The binder covers a patch of the Plesiomonas hydrogenase-1 operon protein HyaE that is built from helices and a short loop. Acidic side chains share this surface with valines, isoleucines and a tryptophan.

Target sequence: MRYSEAALTRFATLWQRMMQRGMHPVTADSLNAWVAGQEYVAVLLSTDPVTVPEVSDNVVIIPEVLAEFAHLNWQIATADLENSELLSDQYQILKRPAVLVFARGHYLGAVCGVHGWGEIIHQFHALLQPAAQDIIQIGNISHV

Starting binder sequence: PPPRLTPEERRAITELLRRFGQPERRIELIMAYADSGDPDAVSGLRAFFRVYKDKPPTTPISLTFDVWFRDLVARYRAALAQ

In silico complex, binder last:
């Protein structure tokens, strides 16, 4: 067992809270098909909530971040510890907690680690800018 | 929501910051910066209120907000010095 009993117990409580908040459980296998059916998705990746207490903070803070982008139709998904590890490997996430961001099945990038409120908002703005998504390669960029 | 805190929000958030042990001088600087209409100050204070309004005051403040409160104070002091 990679995680302590305390970590598993605290994560089970956190998982129950995430389900009560309406977050959709995803696995490394189910993620791609599910995000393809949604407009915008934020996927929470977790780690040991005892040694990294900020994992628990993301559960309550990320919904507040998405409220600042309420003009977009968001779904929030979450992966358990095993799938968080698998998805971290898949998306090259070096530090958790992290949030993967998708638009209509297309991966836009991630917000990794602990940040102050203003920095999180700034990173979400950056991920959601069309120019950050290879839209430049389609032919037009409008600035300002 | 309005671009500035309403008087009701201002009072409620001020009281919440007090309950969570923030020094009065820090509260004054944070709220003055929000009163200036800084959108990050306003949005973040609303988020802080929604996260903590129902939590016991012994709950540790998340680093997301603790780091950010210090940043707000620093930015406002820098603006006043100009």
């Amino acid at each position: 067992m990679r995680y302590s009993e305390a970590a598993l117990t605290r994560f089970a409580t956190l998982w129950q809270r995430m389900m009560q908040r309406g977050m959709h459980p995803v696995t490394a296998d189910s993620l791609n098909a599910w995000v393809a059916g949604q407009e915008y998705v934020a996927v929470l990746l977790s780690t040991d909530p005892v040694t990294v207490p900020e994992v628990s903070d993301n559960v309550v803070i990320i919904p507040e971040v998405l409220a600042e982008f309420a003009h977009l139709n968001w779904q929030i998904a979450t992966a358990d510890l095993e799938n968080s590890e698998l998805l971290s490997d898949q998306y090259q996430i070096l530090k958790r907690p992290a949030v993967l961001v998708f638009a209509r099945g297309h991966y836009l990038g991630a917000v990794c680690g602990v940040h102050g409120w203003g920095e999180i908002i700034h990173q979400f703005h950056a991920l959601l800018q069309p120019a950050a998504q290879d839209i430049i390669q389609i032919g037009n960029i409008s600035h300002v | 929501p309005p671009p500035r805190l309403t008087p009701e929000e201002r009072r409620a958030i001020t009281e919440l910051l007090r309950r969570f042990g923030q020094p009065e001088r820090r509260i004054e600087l944070i709220m003055a910066y929000a009163d200036s209409g800084d959108p990050d100050a306003v949005s973040g204070l609303r988020a802080f209120f929604r996260v903590y309004k129902d939590k016991p005051p012994t709950t540790p403040i998340s680093l997301t907000f603790d780091v950010w409160f210090r940043d707000l104070v620093a930015r406002y002091r820098a603006a006043l010095a100009q």

All structures and binding effects here are computed, and confirming them would take experiments. The binder meets the target mainly through its third and fourth helices. Every edit is to the binder, and each mutant is compared with its parent, the best design so far.

## Mutant 1

Would skipping serine 43 to asparagine, threonine 64 to leucine and tryptophan 68 to tyrosine mean missing a better binder?

Prediction: No, expected binding declines sharply. In the parent, all three residues touch target Trp117, and Ser43 and Thr64 hydrogen-bond to it. The mutant cannot be placed reliably on the target, and the edits' effects cannot be separated here.

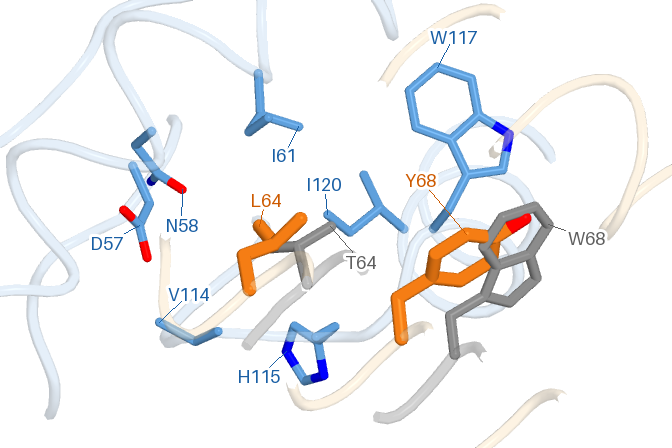
Threonine 64 to leucine and tryptophan 68 to tyrosine, old side chains gray and new ones orange, with target residues including Ile61 and Trp117 in blue. Dashes in these pictures mark polar contacts in a single prediction; the discussion ignores those that don't recur across predictions.

## Mutant 2

Does threonine 64 to leucine alone give tighter binding than the parent?

Prediction: No, modelled binding is far weaker, with no dependable pose. Thr64, on helix 4, rests against target Ile61 and Trp117 and hydrogen-bonds to the His115 backbone. Leucine is larger and has no hydroxyl, so it probably fails on both fit and polarity.

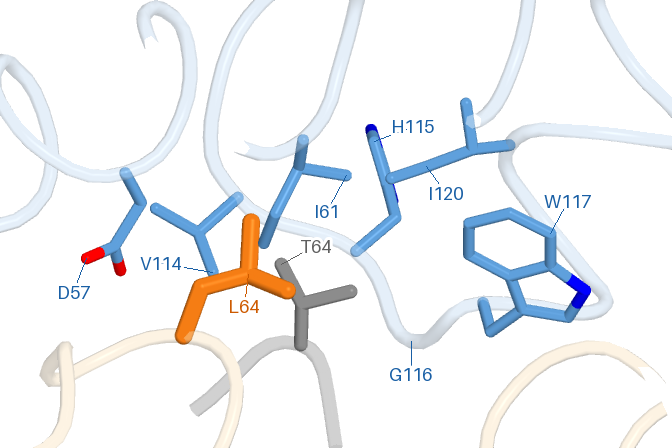
Threonine 64 to leucine, with target Ile61, His115 and Trp117.

## Mutant 3

With glycine 44 to valine, arginine 50 to lysine and threonine 64 to methionine, does the binder hold on any differently?

Prediction: Yes, it is expected to lose much of its hold, and its placement is uncertain. The parent's Gly44 grazes target Trp117, and its Arg50 forms a salt bridge with target Glu64. Losing the Thr64 hydroxyl is a plausible cause, though the other edits may contribute.

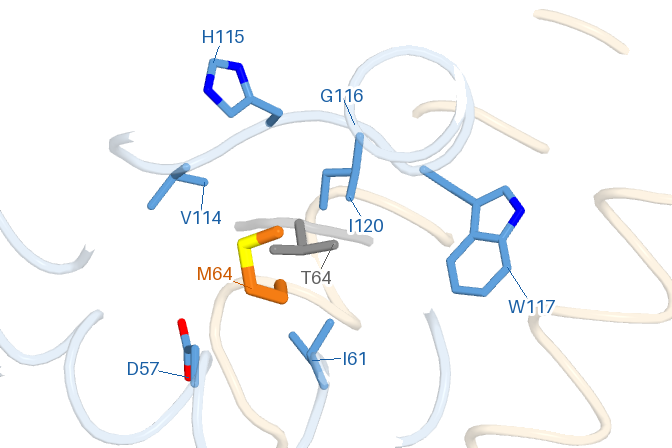
Threonine 64 to methionine, with target Ile61, His115 and Trp117.

## Mutant 4

Does binding get better or worse with alanine 47 to valine?

Prediction: Worse, most likely. Either residue at this helix 3 position touches target Glu64 and Trp117. With valine, however, binder Ser43 loses contact with target Glu68, and binder Thr64 loses its hydrogen bonds to the His115 and Trp117 backbones. The branched side chain may wedge the surfaces apart.

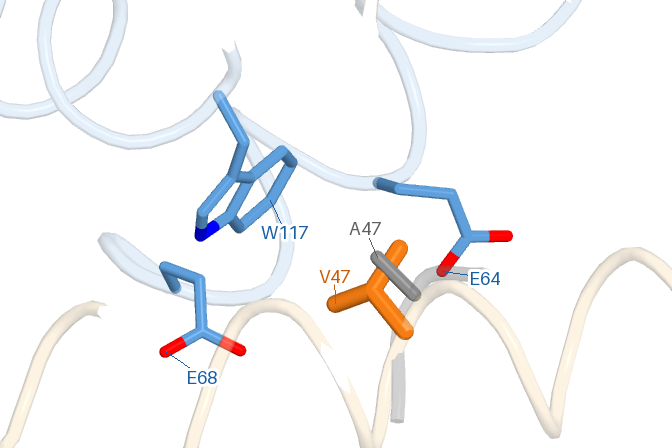
Alanine 47 to valine, with target Glu64, Glu68 and Trp117.

## Mutant 5

Would skipping aspartate 66 to glutamine mean missing a better binder?

Prediction: Yes, it is computed to bind better and becomes the parent. Neither side chain at this helix 4 position makes lasting target contact. Nearby, binder Thr64 gains hydrogen bonds to target Asp57 while giving up its backbone bond to Trp117, and binder Lys55 comes near the like-charged target Arg21. Removing a negative charge may ease the approach to an acidic surface.

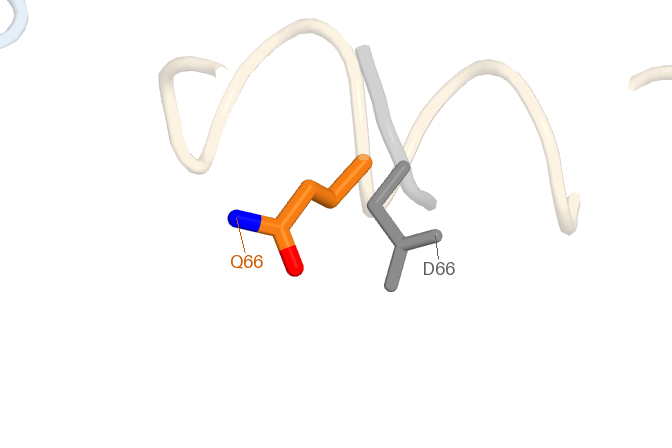
Aspartate 66 to glutamine, with no target residue close enough to draw.

## Mutant 6

Do alanine 47 to phenylalanine, threonine 64 to leucine and tryptophan 68 to glutamine together tighten binding?

Prediction: No, computed binding is much weaker, and no trustworthy pose emerges. All three parent residues touch target Trp117. Leucine 64 is already damaging alone, and phenylalanine adds bulk where even valine fares poorly.

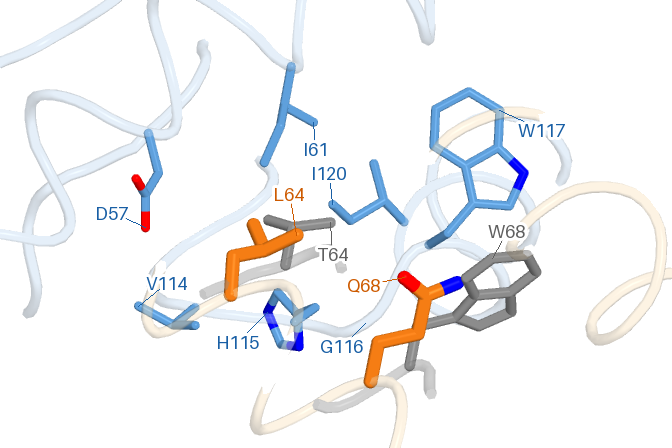
Threonine 64 to leucine and tryptophan 68 to glutamine, with target Asp57, Gly116 and Trp117.

## Mutant 7

If we swap in alanine 47 to lysine, phenylalanine 65 to methionine and tryptophan 68 to asparagine, does the hold change?

Prediction: Yes, the modelled hold is far weaker, with no clear binding arrangement. In the parent, Ala47 and Trp68 lie against target Trp117, and Phe65 against Ile61. Removing two aromatic side chains while crowding position 47 probably disrupts this packing.

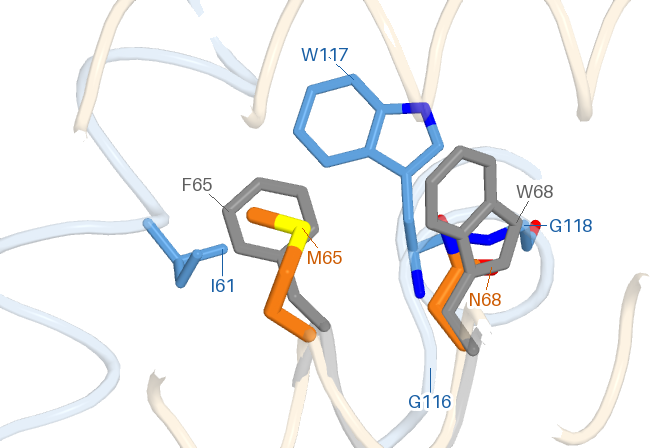
Tryptophan 68 to asparagine and phenylalanine 65 to methionine, laid onto the parent's pose, with target Ile61 and Trp117.

## Mutant 8

Is binding better or worse with arginine 25 to glutamate?

Prediction: Better, most likely, and the edit is carried forward. Position 25, on helix 2, has no persistent target contact before or after. Elsewhere, binder Ser43 gains packing against target Trp117 and binder Thr64 against Ile120, while binder Lys55 no longer sits near target Arg21. The charge reversal seems to act indirectly.

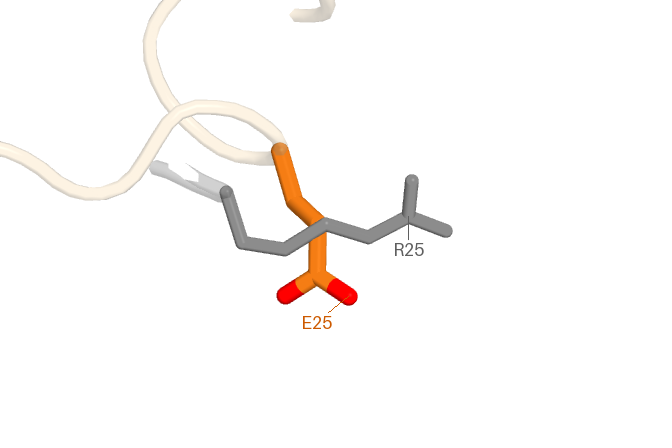
Arginine 25 to glutamate, with no target residue in drawing range.

## Mutant 9

Would leaving out alanine 32 to glutamine cost us a better binder?

Prediction: No, expected binding declines. Neither residue at this helix 2 position steadily touches the target. Yet binder Asp40 loses its packing against target Gly118, as does binder Ser43 against Glu68 and Trp117. The longer side chain may nudge helix 3.

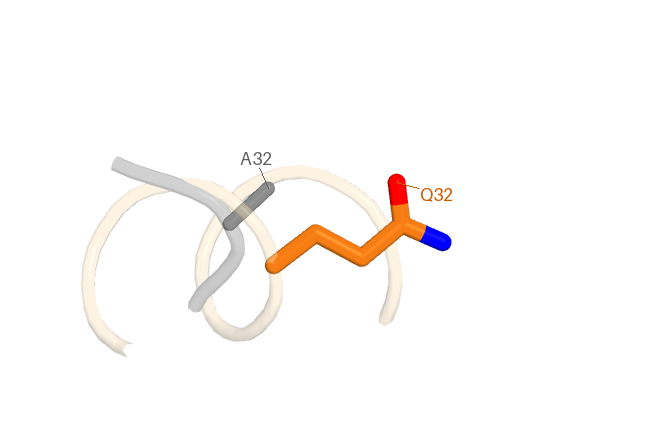
Alanine 32 to glutamine, with no target residue near enough to show.

## Mutant 10

Does combining arginine 26 to glutamate, tryptophan 68 to methionine and tyrosine 76 to glutamine give tighter binding?

Prediction: Yes, modelled binding is tighter, and all three edits pass into the parent. Binder Met68 keeps tryptophan's contact with target Trp117 but not with Gly116. Positions 26, on helix 2, and 76, on helix 4, make no regular target contact. The contacts do not explain the gain, and no single edit can claim it.

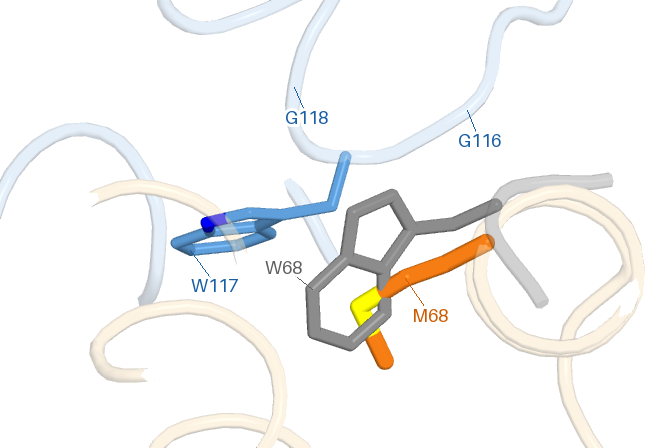
Tryptophan 68 to methionine, with target Gly116, Trp117 and Gly118.

## Mutant 11

Does the binder hold on differently with valine 51 to lysine, leucine 63 to lysine and threonine 64 to arginine?

Prediction: Yes, its computed hold falls steeply, leaving no reliable pose. The parent's Val51 touches target Val60 and Glu64, its Leu63 touches Val114, and its Thr64 nestles against Ile61, Trp117 and Ile120. Long, charged side chains probably suit these largely nonpolar spots poorly, despite the acids nearby.

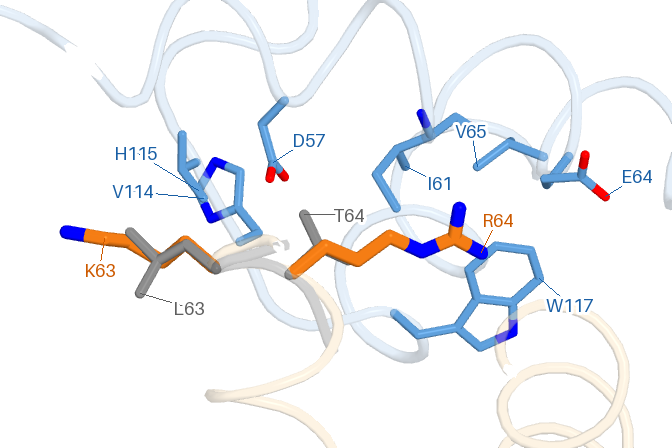
Threonine 64 to arginine and leucine 63 to lysine, laid onto the parent's pose, with target Asp57, Ile61 and Val114.

## Mutant 12

With serine 43 to valine, does binding to the target improve or decline?

Prediction: It is expected to decline. Valine still reaches from helix 3 to target Glu68 and Trp117, but serine's hydrogen bond to Trp117 is gone. Binder Ala47 also loses contact with target Glu64. Packing alone apparently cannot replace the hydroxyl.

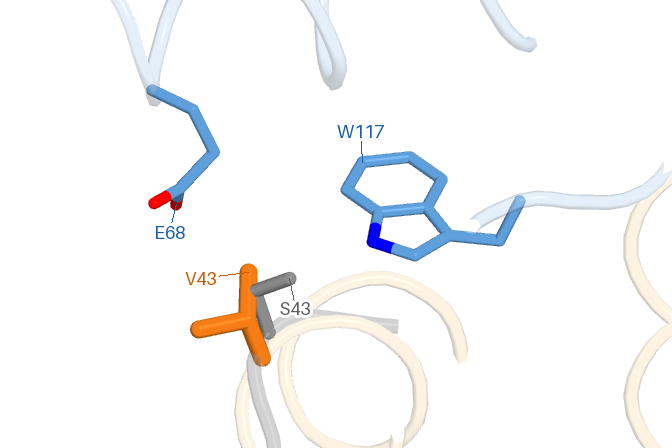
Serine 43 to valine, with target Glu68 and Trp117.

## Mutant 13

Would passing over aspartate 40 to glutamine mean missing a better binder?

Prediction: No, it is expected to bind about the same, so the parent stays. Glutamine keeps this helix 3 position's contact with target Gly118 and adds one with Ile121. An extra contact need not bring a net gain.

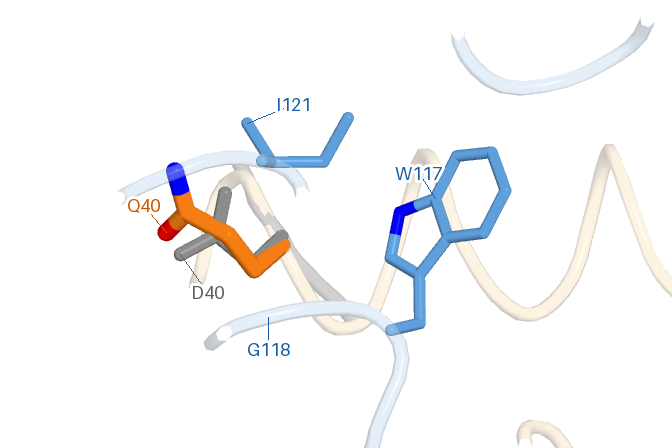
Aspartate 40 to glutamine, with target Trp117, Gly118 and Ile121.

## Mutant 14

Does the arginine 50 to tyrosine mutant bind more tightly than the parent?

Prediction: No, computed binding is weaker. Tyrosine leans from helix 3 against target Glu64 but, being neutral, cannot form arginine's salt bridge. Binder Ala47 loses its contact with that glutamate too. The charge pairing probably matters here.

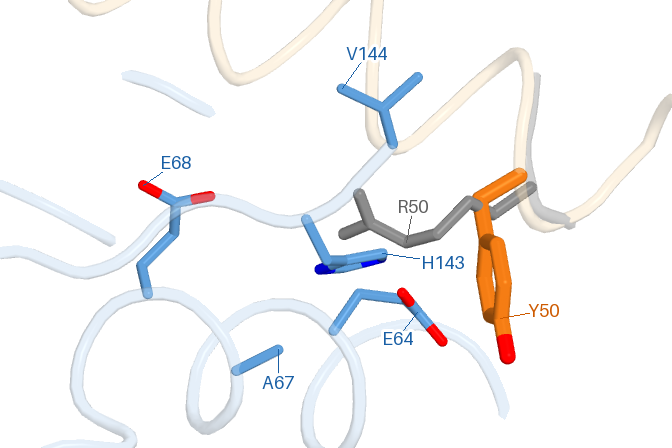
Arginine 50 to tyrosine, with target Glu64, Ala67 and Glu68.

## Mutant 15

If we swap in serine 43 to valine, phenylalanine 65 to valine and methionine 68 to valine, does the hold change?

Prediction: Yes, the modelled hold is far weaker, and the binder sits differently. Its positions 43 and 68 leave target Trp117, with Val43 meeting target Met19 and Gln20, and Val68 meeting target Gln16. Position 65 loses target Ile61 and finds no stable partner. The valines presumably cannot sustain the original interface.

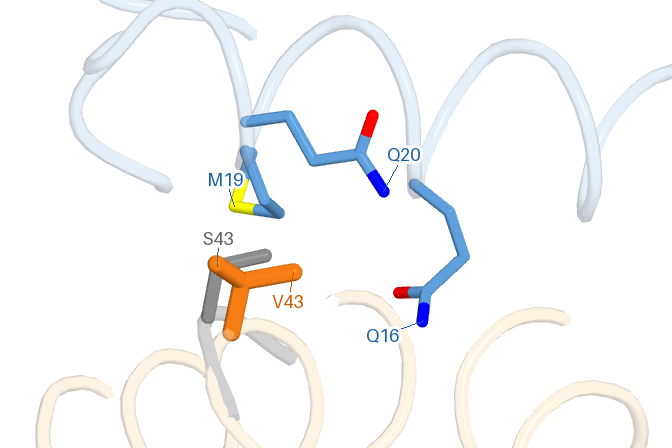
Serine 43 to valine, with the parent laid onto the new pose beside target Gln16, Met19 and Gln20.

## Mutant 16

Is binding better or worse with aspartate 40 to glycine, serine 43 to tryptophan and glycine 44 to isoleucine?

Prediction: Much worse, most likely, with no convincing placement. In the parent, this stretch of helix 3 lies against target Trp117 and Gly118. Two bulky replacements may crowd it, and the new glycine may loosen the helix.

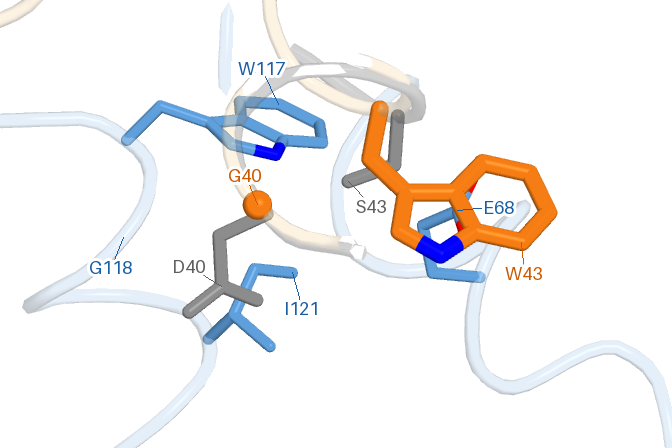
Serine 43 to tryptophan and aspartate 40 to glycine, laid onto the parent's pose, with target Glu68, Trp117 and Gly118.

## Mutant 17

Would leaving out leucine 63 to isoleucine cost us a better binder?

Prediction: No, expected binding is about the same, and leucine stays. Isoleucine preserves both the contact with target Val114 and the backbone hydrogen bond to Asp57, and also touches Glu54. The two isomers appear interchangeable at this helix 4 position.

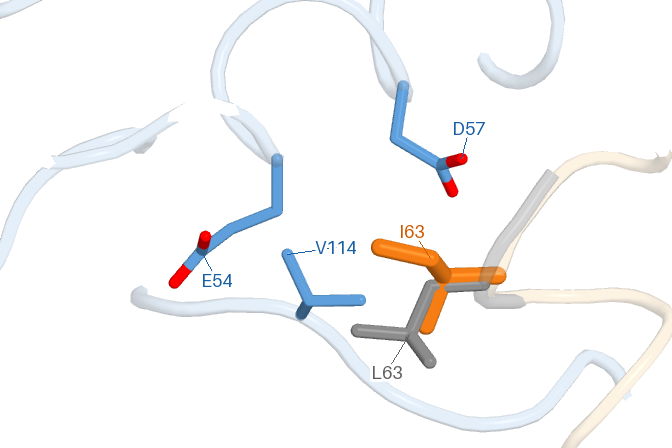
Leucine 63 to isoleucine, with target Glu54, Asp57 and Val114.

## Mutant 18

Does leucine 63 to tyrosine tighten binding?

Prediction: No, computed binding is essentially unchanged, and the parent stays. Tyrosine trades target Val114 for packing against Glu54 and Asp57, while binder Ser62 loses its hydrogen bond to Asp57. Position 63 still bonds to Asp57 through its backbone, which may explain the tolerance.

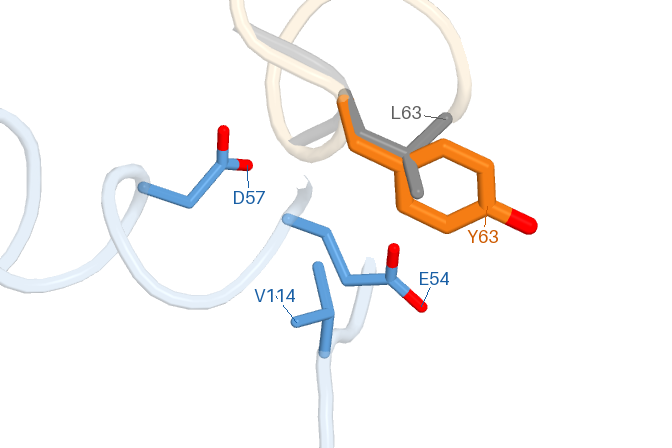
Leucine 63 to tyrosine, with target Glu54, Asp57 and Val114.

## Mutant 19

With serine 43 to glutamate, leucine 63 to alanine and threonine 64 to arginine, does the binder hold on any differently?

Prediction: Yes, it is expected to hold far less well, and its pose is unresolved. Judging from the parent, glutamate would face the like-charged target Glu68, alanine would offer Val114 less surface, and arginine would overfill threonine's site. Any of these could contribute.

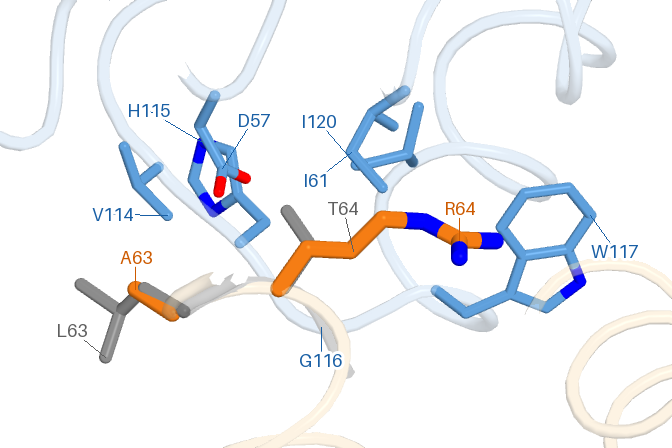
Threonine 64 to arginine and leucine 63 to alanine, laid onto the parent's pose, with target Asp57, Val114 and Trp117.

## The best design

Mutant 10 ranks highest, with predicted binding far better than the start. It carries arginine 25 to glutamate, arginine 26 to glutamate, aspartate 66 to glutamine, tryptophan 68 to methionine and tyrosine 76 to glutamine.

Final sequence: PPPRLTPEERRAITELLRRFGQPEEEIELIMAYADSGDPDAVSGLRAFFRVYKDKPPTTPISLTFQVMFRDLVARQRAALAQ

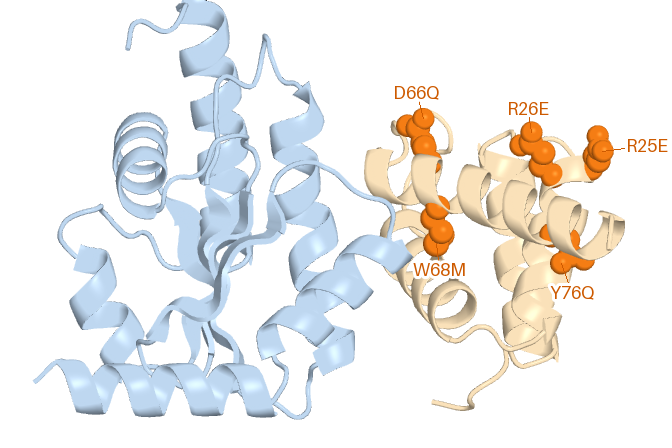
The final complex, with the target pale blue, the binder pale orange and side chains that differ from the start as orange spheres.

## What the target wants

The predictions favor compact side chains around target Trp117. Binder Thr64 combines nonpolar packing with hydrogen bonds to target Asp57 and the His115 backbone. Every mutant replacing it fares far worse, although only leucine is tested alone. Binder position 43 favors serine, with its hydroxyl, and position 47 favors the small alanine.

Around these, the favored binder pairs Arg50 with target Glu64 and sets nonpolar Val51, Phe65 and Met68 against target Val60, Ile61 and Trp117 respectively, though these three are never edited singly. Binder position 63 accepts leucine, isoleucine or tyrosine, and position 40 aspartate or glutamine. Outside the direct contacts, the predictions prefer Gln66, Glu25 and Ala32 in the binder. They argue against adding bulk at positions 43, 47 and 64, removing the hydroxyl at 43 or 64, and giving up the salt bridge at 50.